A phenylalanine in a loop near the N-terminus stands out at this site on a bacterial Knr4/Smi1-like domain-containing protein. Around it lie acidic side chains and exposed loop backbone.

Target sequence: MRHDPFRIPTDAEIDAAEQRLGMDFPPAYRAFLKGGSDVANASFEPAVVLPGSADLDLIDIATAAWKHQGVPRDLLPFIEDNGDYFCLNARGQVLYWSRQGPPQPRWSSLKVWHEQVCLATG

Starting minibinder, 80 residues: SEVERLRRLFELYSGMPDPFFPMQALFRVARRAYKAYLREVEEKGLEKDPEVQRIIRRYIDLLEKIRLKVKALRRERRAQ

Here is the predicted structure of the unmutated complex.
Amino acid sequence: MRHDPFRIPTDAEIDAAEQRLGMDFPPAYRAFLKGGSDVANASFEPAVVLPGSADLDLIDIATAAWKHQGVPRDLLPFIEDNGDYFCLNARGQVLYWSRQGPPQPRWSSLKVWHEQVCLATG
Amino acid sequence: SEVERLRRLFELYSGMPDPFFPMQALFRVARRAYKAYLREVEEKGLEKDPEVQRIIRRYIDLLEKIRLKVKALRRERRAQ
């Protein structure tokens, strides 16, 4: 099988990632993945659910975040940013997890996060 | 071709004194170009064409090179 971590994942591949993580992804995250994980002008690299993704592999990023960085297991760390994480909660809100302590949700949705973080920075 | 143009930009930016932000921008442009190419390939039913497969491989290799370069540059900036 050719390793192509840059293509859009199928629904089956997303389902497999959910099973491996033991977590149901928020519908907005599935839509984000199906839209090509677009971060527009932002500098960070979204995690990838596809096999062979090396240091972008969502399974590895989430496992490291949960086991080694103190991110709560009920948050989905979908972007690693210099040892910090953008995370989704079960309600589809986005928060920024850092070493400075427990975060509050900062964005009410992936759409708002994309507008304020990905599009606003140029 | 578009993938070869992007590869030349990678080489150009790699030689710059401070390539971090240009390289990040290149990753975004290359990613968008690849996804557009894949949509065209699907629409035309050309998935099995050997030349198409060679171009796909070139995109994948280029994207991986850019991604790893951006990661290395980011690590260098953190260390400073």
């Amino acid at each position: 099988m050719r390793h192509d971590p840059f293509r859009i994942p199928t629904d089956a591949e997303i389902d497999a990632a959910e099973q491996r993580l033991g977590m149901d992804f928020p519908p907005a995250y599935r839509a984000f993945l199906k839209g090509g994980s677009d971060v527009a002008n932002a500098s960070f690299e979204p995690a990838v659910v596809l096999p062979g993704s090396a240091d972008l592999d969502l399974i590895d990023i989430a496992t490291a975040a949960w086991k080694h960085q103190g991110v709560p297991r009920d948050l989905l760390p979908f972007i690693e940013d210099n040892g910090d994480y953008f995370c989704l909660n079960a309600r589809g809100q986005v928060l920024y997890w850092s070493r400075q302590g427990p975060p509050q949700p900062r964005w009410s949705s992936l759409k708002v996060w994309h507008e304020q973080v990905c599009l606003a920075t140029g | 071709s578009e993938v070869e143009r992007l590869r030349r930009l990678f080489e150009l930016y790699s030689g710059m004194p401070d390539p971090f932000f240009p390289m990040q921008a290149l990753f975004r442009v290359a990613r968008r170009a690849y996804k557009a190419y894949l949509r065209e390939v699907e629409e035309k039913g050309l998935e099995k064409d050997p030349e198409v497969q060679r171009i796909i491989r070139r995109y994948i290799d280029l994207l991986e090179k850019i991604r790893l370069k951006v990661k290395a540059l980011r690590r260098e900036r953190r260390a400073q």

Every structure and outcome here is computed, and none has been confirmed by experiment. All substitutions are in the binder, which meets the target with helices 2 and 3.

## Trial 1

Problem: In helix 2, Phe27 rests on target Phe6 and Arg31 grazes target Val39 and Pro46. In helix 3, Arg57 brushes target Arg2 and His3. What do F27Y, R31L and R57D do?

Solution: The modelled interaction gets much stronger, and this variant becomes the running best. Tyr27 keeps the Phe6 contact and hydrogen-bonds to target Glu45, Leu31 joins the packing around Phe6, and Asp57 forms a salt bridge with Arg2. Both nonpolar burial and charge pairing may contribute.

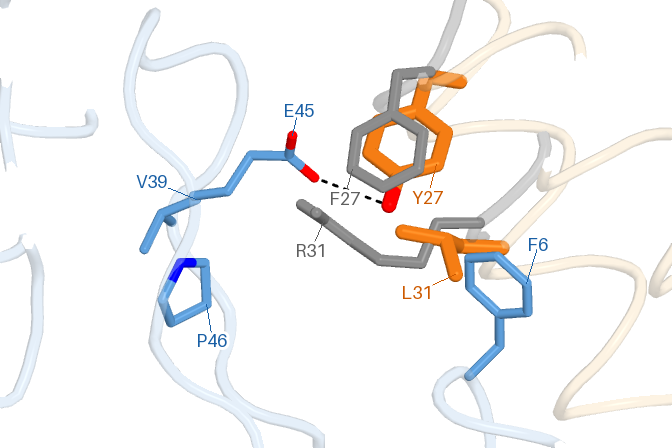
F27Y and R31L, with old side chains gray, new ones orange, and target Phe6, Val39, Glu45 and Pro46 blue. Only one of the repeated predictions is pictured each time, with dashes for its possible hydrogen bonds; a bond that most other predictions lack is treated as absent in the text.

## Trial 2

Problem: In helix 2, Arg28 hydrogen-bonds to the backbone of target Ala40 and Ala42, while Tyr34 contacts target Asp4 and Phe6. Arg78 in helix 3 engages target Asp81 and Asn82. How do R28L, Y34M and R78K fare?

Solution: The modelled interaction weakens sharply, and the binder cannot be placed reliably. Leucine and methionine cannot reproduce the old hydrogen bonds, a plausible cause.

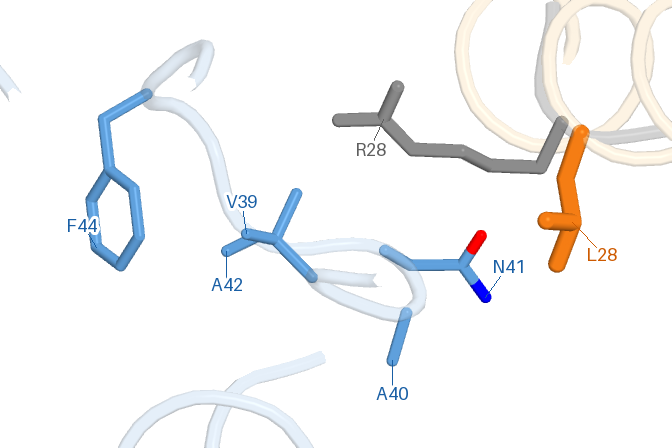
R28L laid onto the earlier pose, near target Ala40, Asn41 and Ala42.

## Trial 3

Problem: In helix 3, Leu63 lies against target Phe6 and Arg74 hydrogen-bonds to the backbone of target Ser43. What if L63K and R74L accompany R28K, beside target Ala40?

Solution: A far weaker modelled interaction follows, with no dependable pose. Placing a charge against Phe6 may be costly, as may removing arginines that bond to the target's backbone.

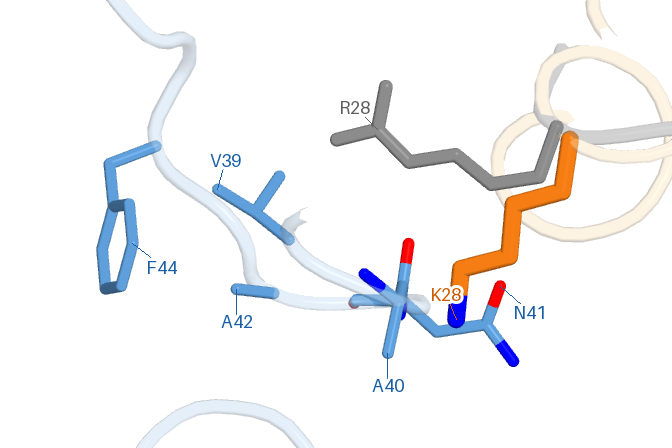
R28K laid onto the earlier pose, near target Ala40, Asn41 and Ala42.

## Trial 4

Problem: Ile60 in helix 3 nestles among target Arg2, Asp4 and Phe6. What does I60Y alone do?

Solution: It greatly weakens the modelled interaction and leaves the pose uncertain. The space probably suits a compact branched side chain better than a long aromatic one.

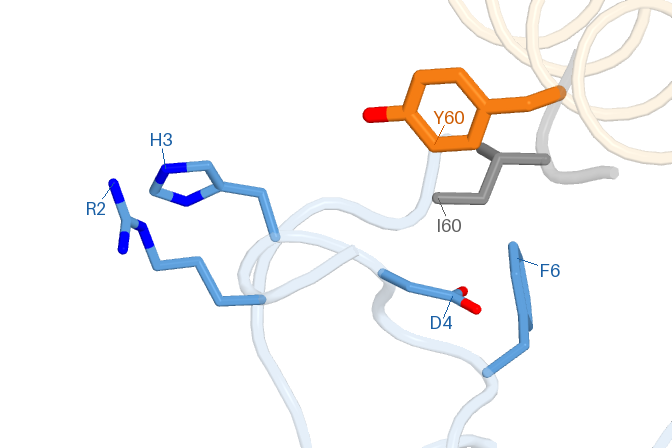
I60Y with target Arg2, His3, Asp4 and Phe6.

## Trial 5

Problem: Along helix 2, Phe21 has no consistent partner, Gln24 touches target Ser43, and Lys35 meets target Ile8 and the Gly36 backbone. What follows from F21K, Q24A and K35E?

Solution: The modelled interaction becomes far stronger, and all three substitutions enter the running best. Glu35 hydrogen-bonds to the side chain and backbone of target Ser37, while Lys21 and Ala24 only skim the target. Binder Phe20 and Arg74 gain contacts with target Ala42, although Tyr27 and Arg28 lose some hydrogen bonding. The gain may reflect a resettled interface and cannot be assigned to one substitution.

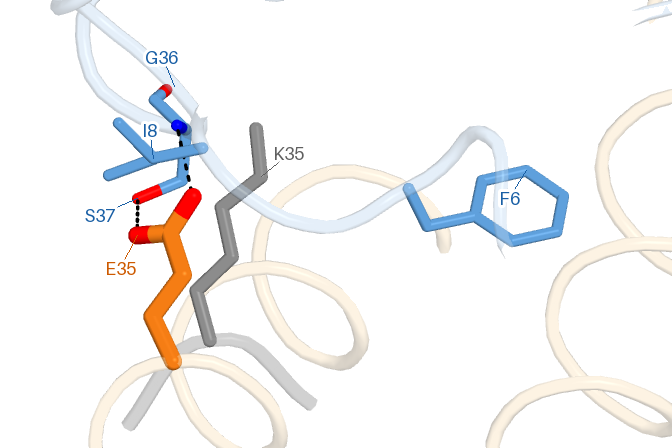
K35E with target Phe6, Ile8, Gly36 and Ser37.

## Trial 6

Problem: In helix 3, Asp57 now only grazes target Arg2, Ile60 adjoins target Phe6, and Arg67 forms salt bridges with target Glu45 and Asp55. What about D57S, I60W and R67W?

Solution: The modelled interaction is much weaker, and no clear pose emerges. Tryptophan cannot replace the salt bridges at 67 and may crowd position 60.

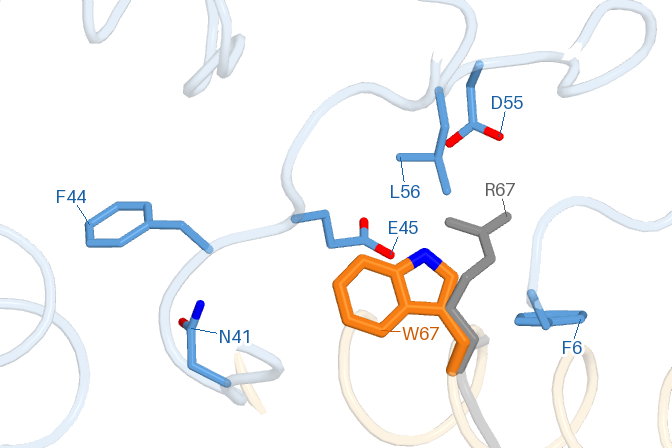
R67W laid onto the earlier pose, near target Phe6, Glu45, Asp55 and Leu56.

## Trial 7

Problem: In helix 2, Phe20 rests on target Ala42, Lys21 skims target Gly122, and Tyr27 touches target Phe6. Where do F20I, K21R and Y27R lead?

Solution: They make the modelled interaction much weaker. Ile20 lacks a steady contact, Arg21 just reaches target Thr121, and Arg27 leaves Phe6 to graze target Val39. Lost aromatic packing is a likely reason.

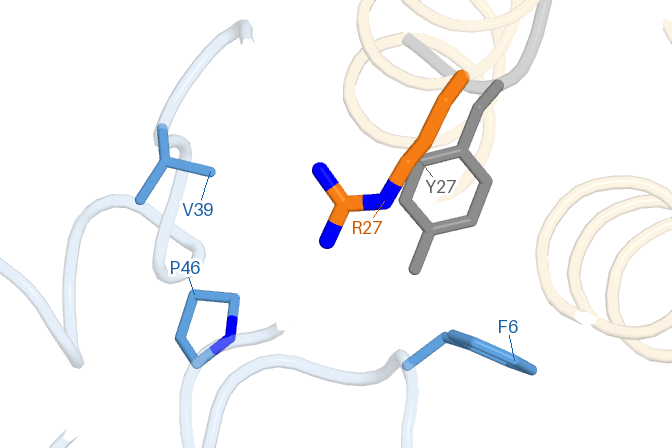
Y27R with target Phe6, Val39 and Pro46.

## Trial 8

Problem: Leu31 in helix 2 sits against target Phe6 and Ser37. What is the effect of L31I?

Solution: The modelled interaction weakens greatly, with no trustworthy placement. The two side chains are isomers, so shape presumably matters: isoleucine branches nearer the backbone and may fit Phe6 or the helix less well.

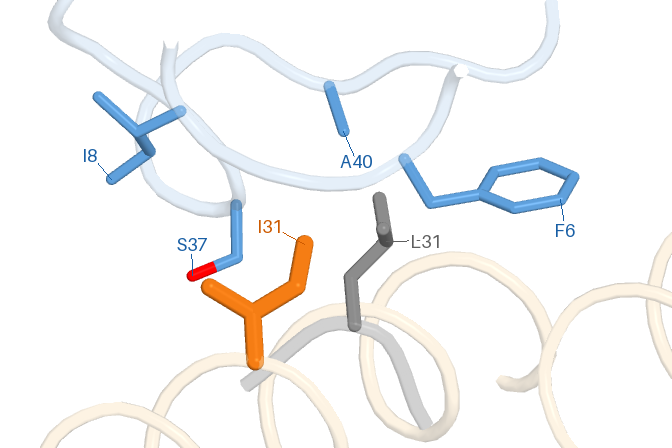
L31I laid onto the earlier pose, near target Phe6, Ile8 and Ser37.

## Trial 9

Problem: Arg74 in helix 3 now pairs with target Glu45 and hydrogen-bonds to the backbone of target Ala42. How does R74H compare?

Solution: It gives a far weaker modelled interaction and an unresolved pose. Histidine is shorter and mostly neutral, so it probably cannot serve both partners.

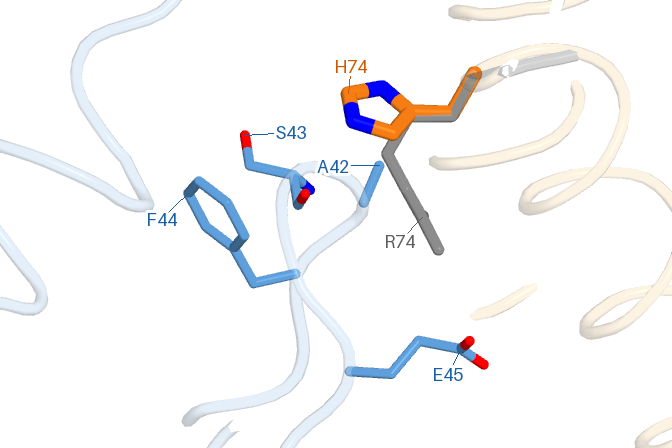
R74H laid onto the earlier pose, near target Ala42, Ser43 and Glu45.

## Trial 10

Problem: Ala24 in helix 2 lightly touches target Ala42. What happens when A24Q restores the starting residue?

Solution: The modelled interaction is essentially unchanged, so the running best keeps Ala24. Gln24 leans on Ala42 and hydrogen-bonds to target Ser43, but binder Phe20 and Glu35 lose some packing. These shifts may cancel.

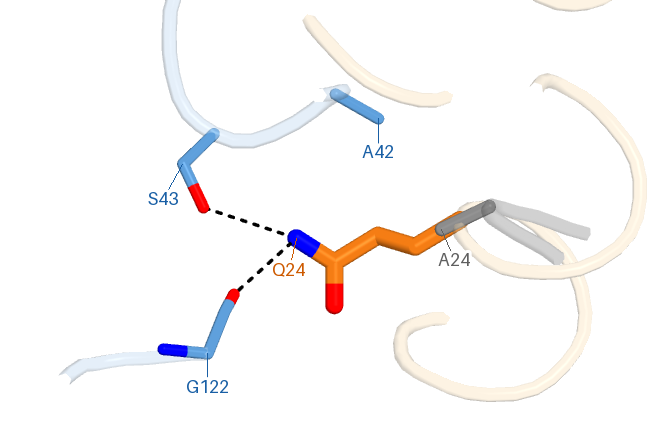
A24Q with target Ala42, Ser43 and Gly122.

## Trial 11

Problem: In helix 3, Leu63 and Glu64 flank target Phe6, and Arg78 pairs with target Asp81. What do L63E, E64F and R78A bring?

Solution: The modelled interaction gets much weaker, leaving the new contacts unknown. A carboxylate at 63 beside the ring, extra bulk at 64 or the missing salt bridge could each be responsible.

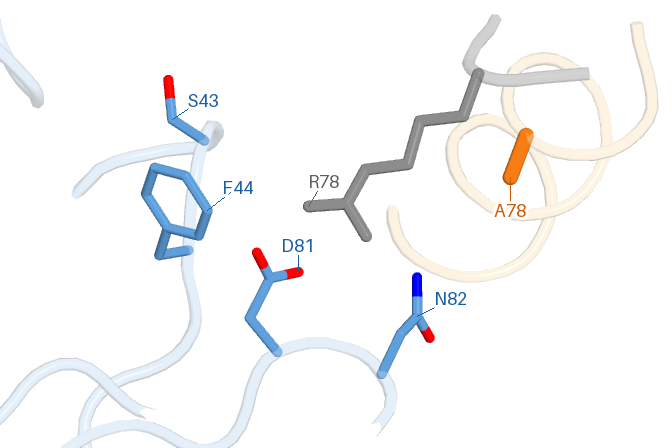
R78A laid onto the earlier pose, near target Ser43, Asp81 and Asn82.

## Trial 12

Problem: Lys21 and Arg32 in helix 2 brush target Gly122 and Ser37 respectively, while Ile60 contacts target Arg2, Asp4 and Phe6. How do K21S, R32I and I60Q fare?

Solution: The result is a much weaker modelled interaction without a reliable pose. Polar glutamine at the closely packed position 60 is the likeliest cause, though it is not tested alone.

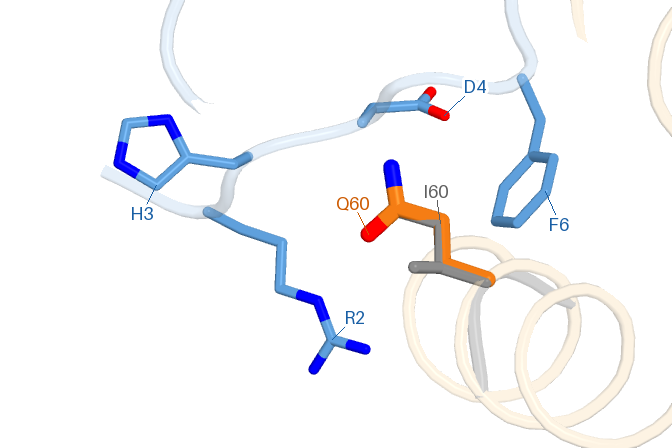
I60Q laid onto the earlier pose, near target Arg2, Asp4 and Phe6.

## Trial 13

Problem: Glu35 in helix 2 touches target Ile8 and Gly36 and hydrogen-bonds to target Ser37. What does the charge reversal E35R do?

Solution: The modelled interaction gets stronger, and Arg35 joins the running best. It hydrogen-bonds to the backbone of target Phe6 and Gly36 while staying against Ile8. Elsewhere, binder Arg28 pairs with target Asp38, and binder Leu38 meets target Arg7. Since both charges are accommodated at 35, reach and hydrogen bonding may matter more than sign.

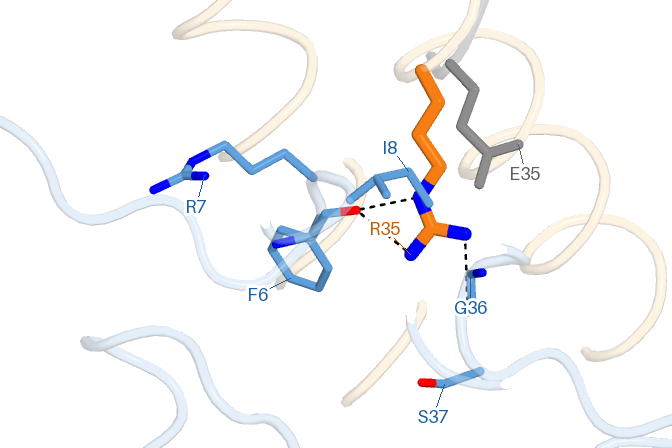
E35R with target Phe6, Ile8, Gly36 and Ser37.

## Trial 14

Problem: In helix 2, Ala33 has no regular partner and Arg35 bridges the backbone of target Phe6 and Gly36. Arg78 engages target Ser43 and Asp81. What comes of A33K, R35H and R78K?

Solution: The modelled interaction weakens markedly. His35 keeps Phe6 but loses Gly36, Lys78 keeps Asp81 but loses Ser43, and Lys33 finds no lasting contact. Arginine's ability to bond to several partners at once may be what is missing.

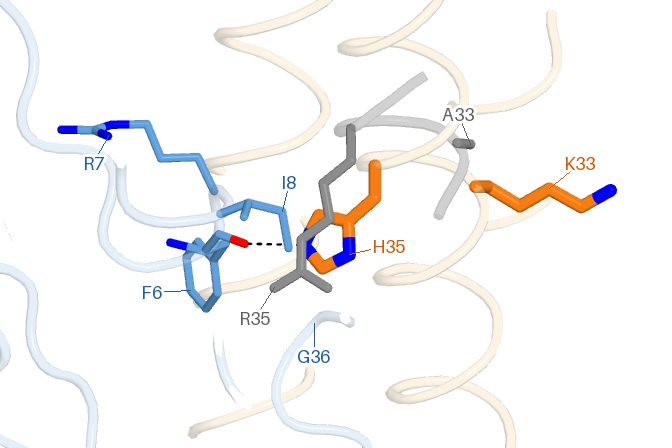
R35H and A33K with target Phe6, Arg7, Ile8 and Gly36.

## Trial 15

Problem: Leu63 in helix 3 presses against target Phe6. What does L63H do by itself?

Solution: The modelled interaction becomes far weaker, and the binder's position is uncertain. A polar ring is probably a poor replacement for leucine's nonpolar surface.

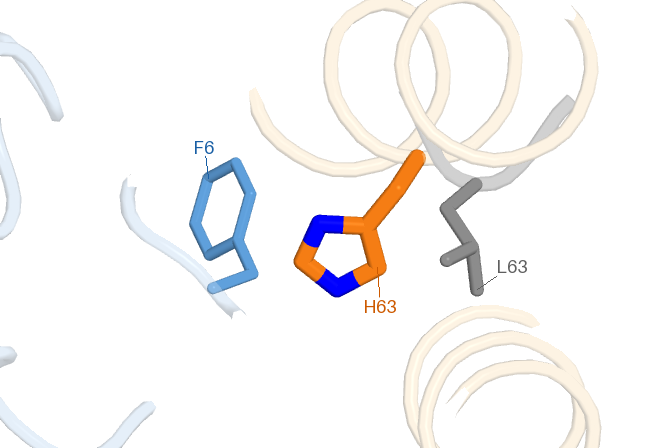
L63H with target Phe6.

## Trial 16

Problem: In helix 3, Ile60 and Leu63 border target Phe6, and Asp61 forms a salt bridge with target Arg2. What about I60Y, D61Y and L63W?

Solution: Together they greatly weaken the modelled interaction, and no convincing pose remains. I60Y does this alone, so the cost of the other two cannot be judged.

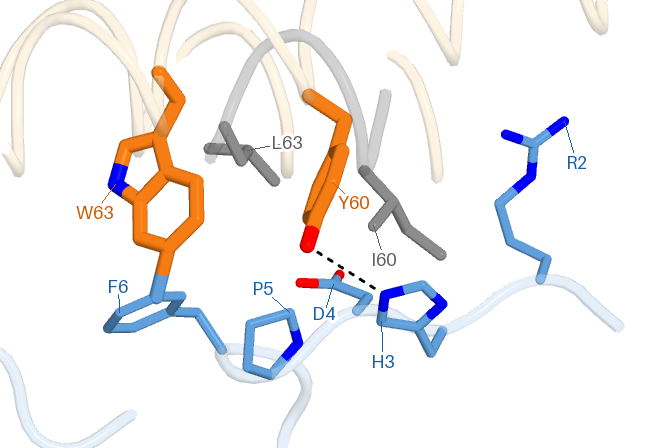
I60Y and L63W with target Arg2, Asp4, Pro5 and Phe6.

## Trial 17

Problem: Arg28 in helix 2 pairs with target Asp38. In helix 3, Leu63 touches target Phe6 and Lys71 pairs with target Asp55. How do R28Y, L63Y and K71V compare?

Solution: The modelled interaction is far weaker, with the pose in doubt. Removing positive partners for the target's aspartates probably hurts, and tyrosine may overfill position 63.

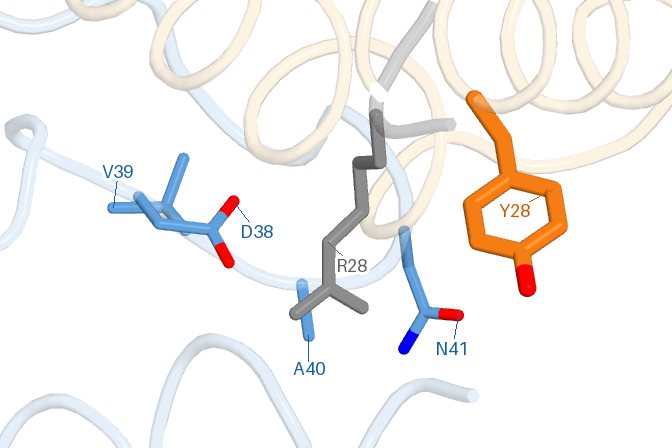
R28Y laid onto the earlier pose, near target Asp38, Ala40 and Asn41.

## What the target wants

The overall best comes from trial 13. It carries F21K, Q24A, F27Y, R31L, K35R and R57D relative to the start, and its modelled interaction is far stronger.

Final sequence: SEVERLRRLFELYSGMPDPFKPMAALYRVALRAYRAYLREVEEKGLEKDPEVQRIIDRYIDLLEKIRLKVKALRRERRAQ

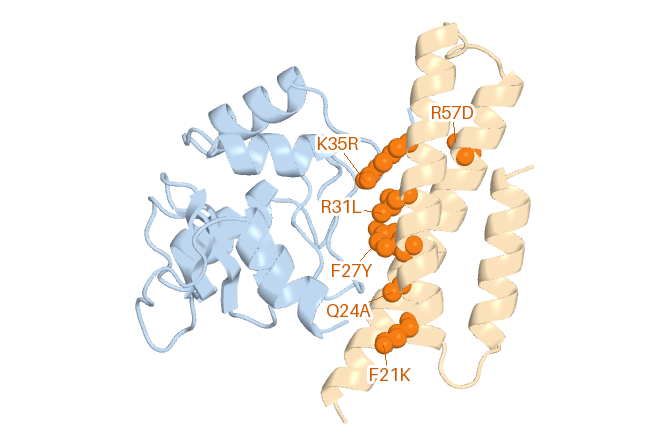
The final complex, with the target pale blue, the binder pale orange, and side chains that differ from the start as orange spheres.

The predictions favor a snug nonpolar enclosure for target Phe6, built from binder Leu31, Ile60 and Leu63, each supported by a single substitution. Aromatic residues at 20, 27 and 34 also appear useful, though they are changed only in combination.

Around that core, the predictions favor arginines at 35 and 74 that reach the target's loop backbone. With less direct support, they also favor complementary charges: binder Arg28, Arg67, Lys71 and Arg78 facing target Asp38, Glu45, Asp55 and Asp81, and binder Asp57, Asp61 and Glu64 around target Arg2. Position 24 accepts either alanine or glutamine. The changes to avoid are bulky or polar residues at 60 and 63, altered branching at 31, and shorter replacements for the bridging arginines.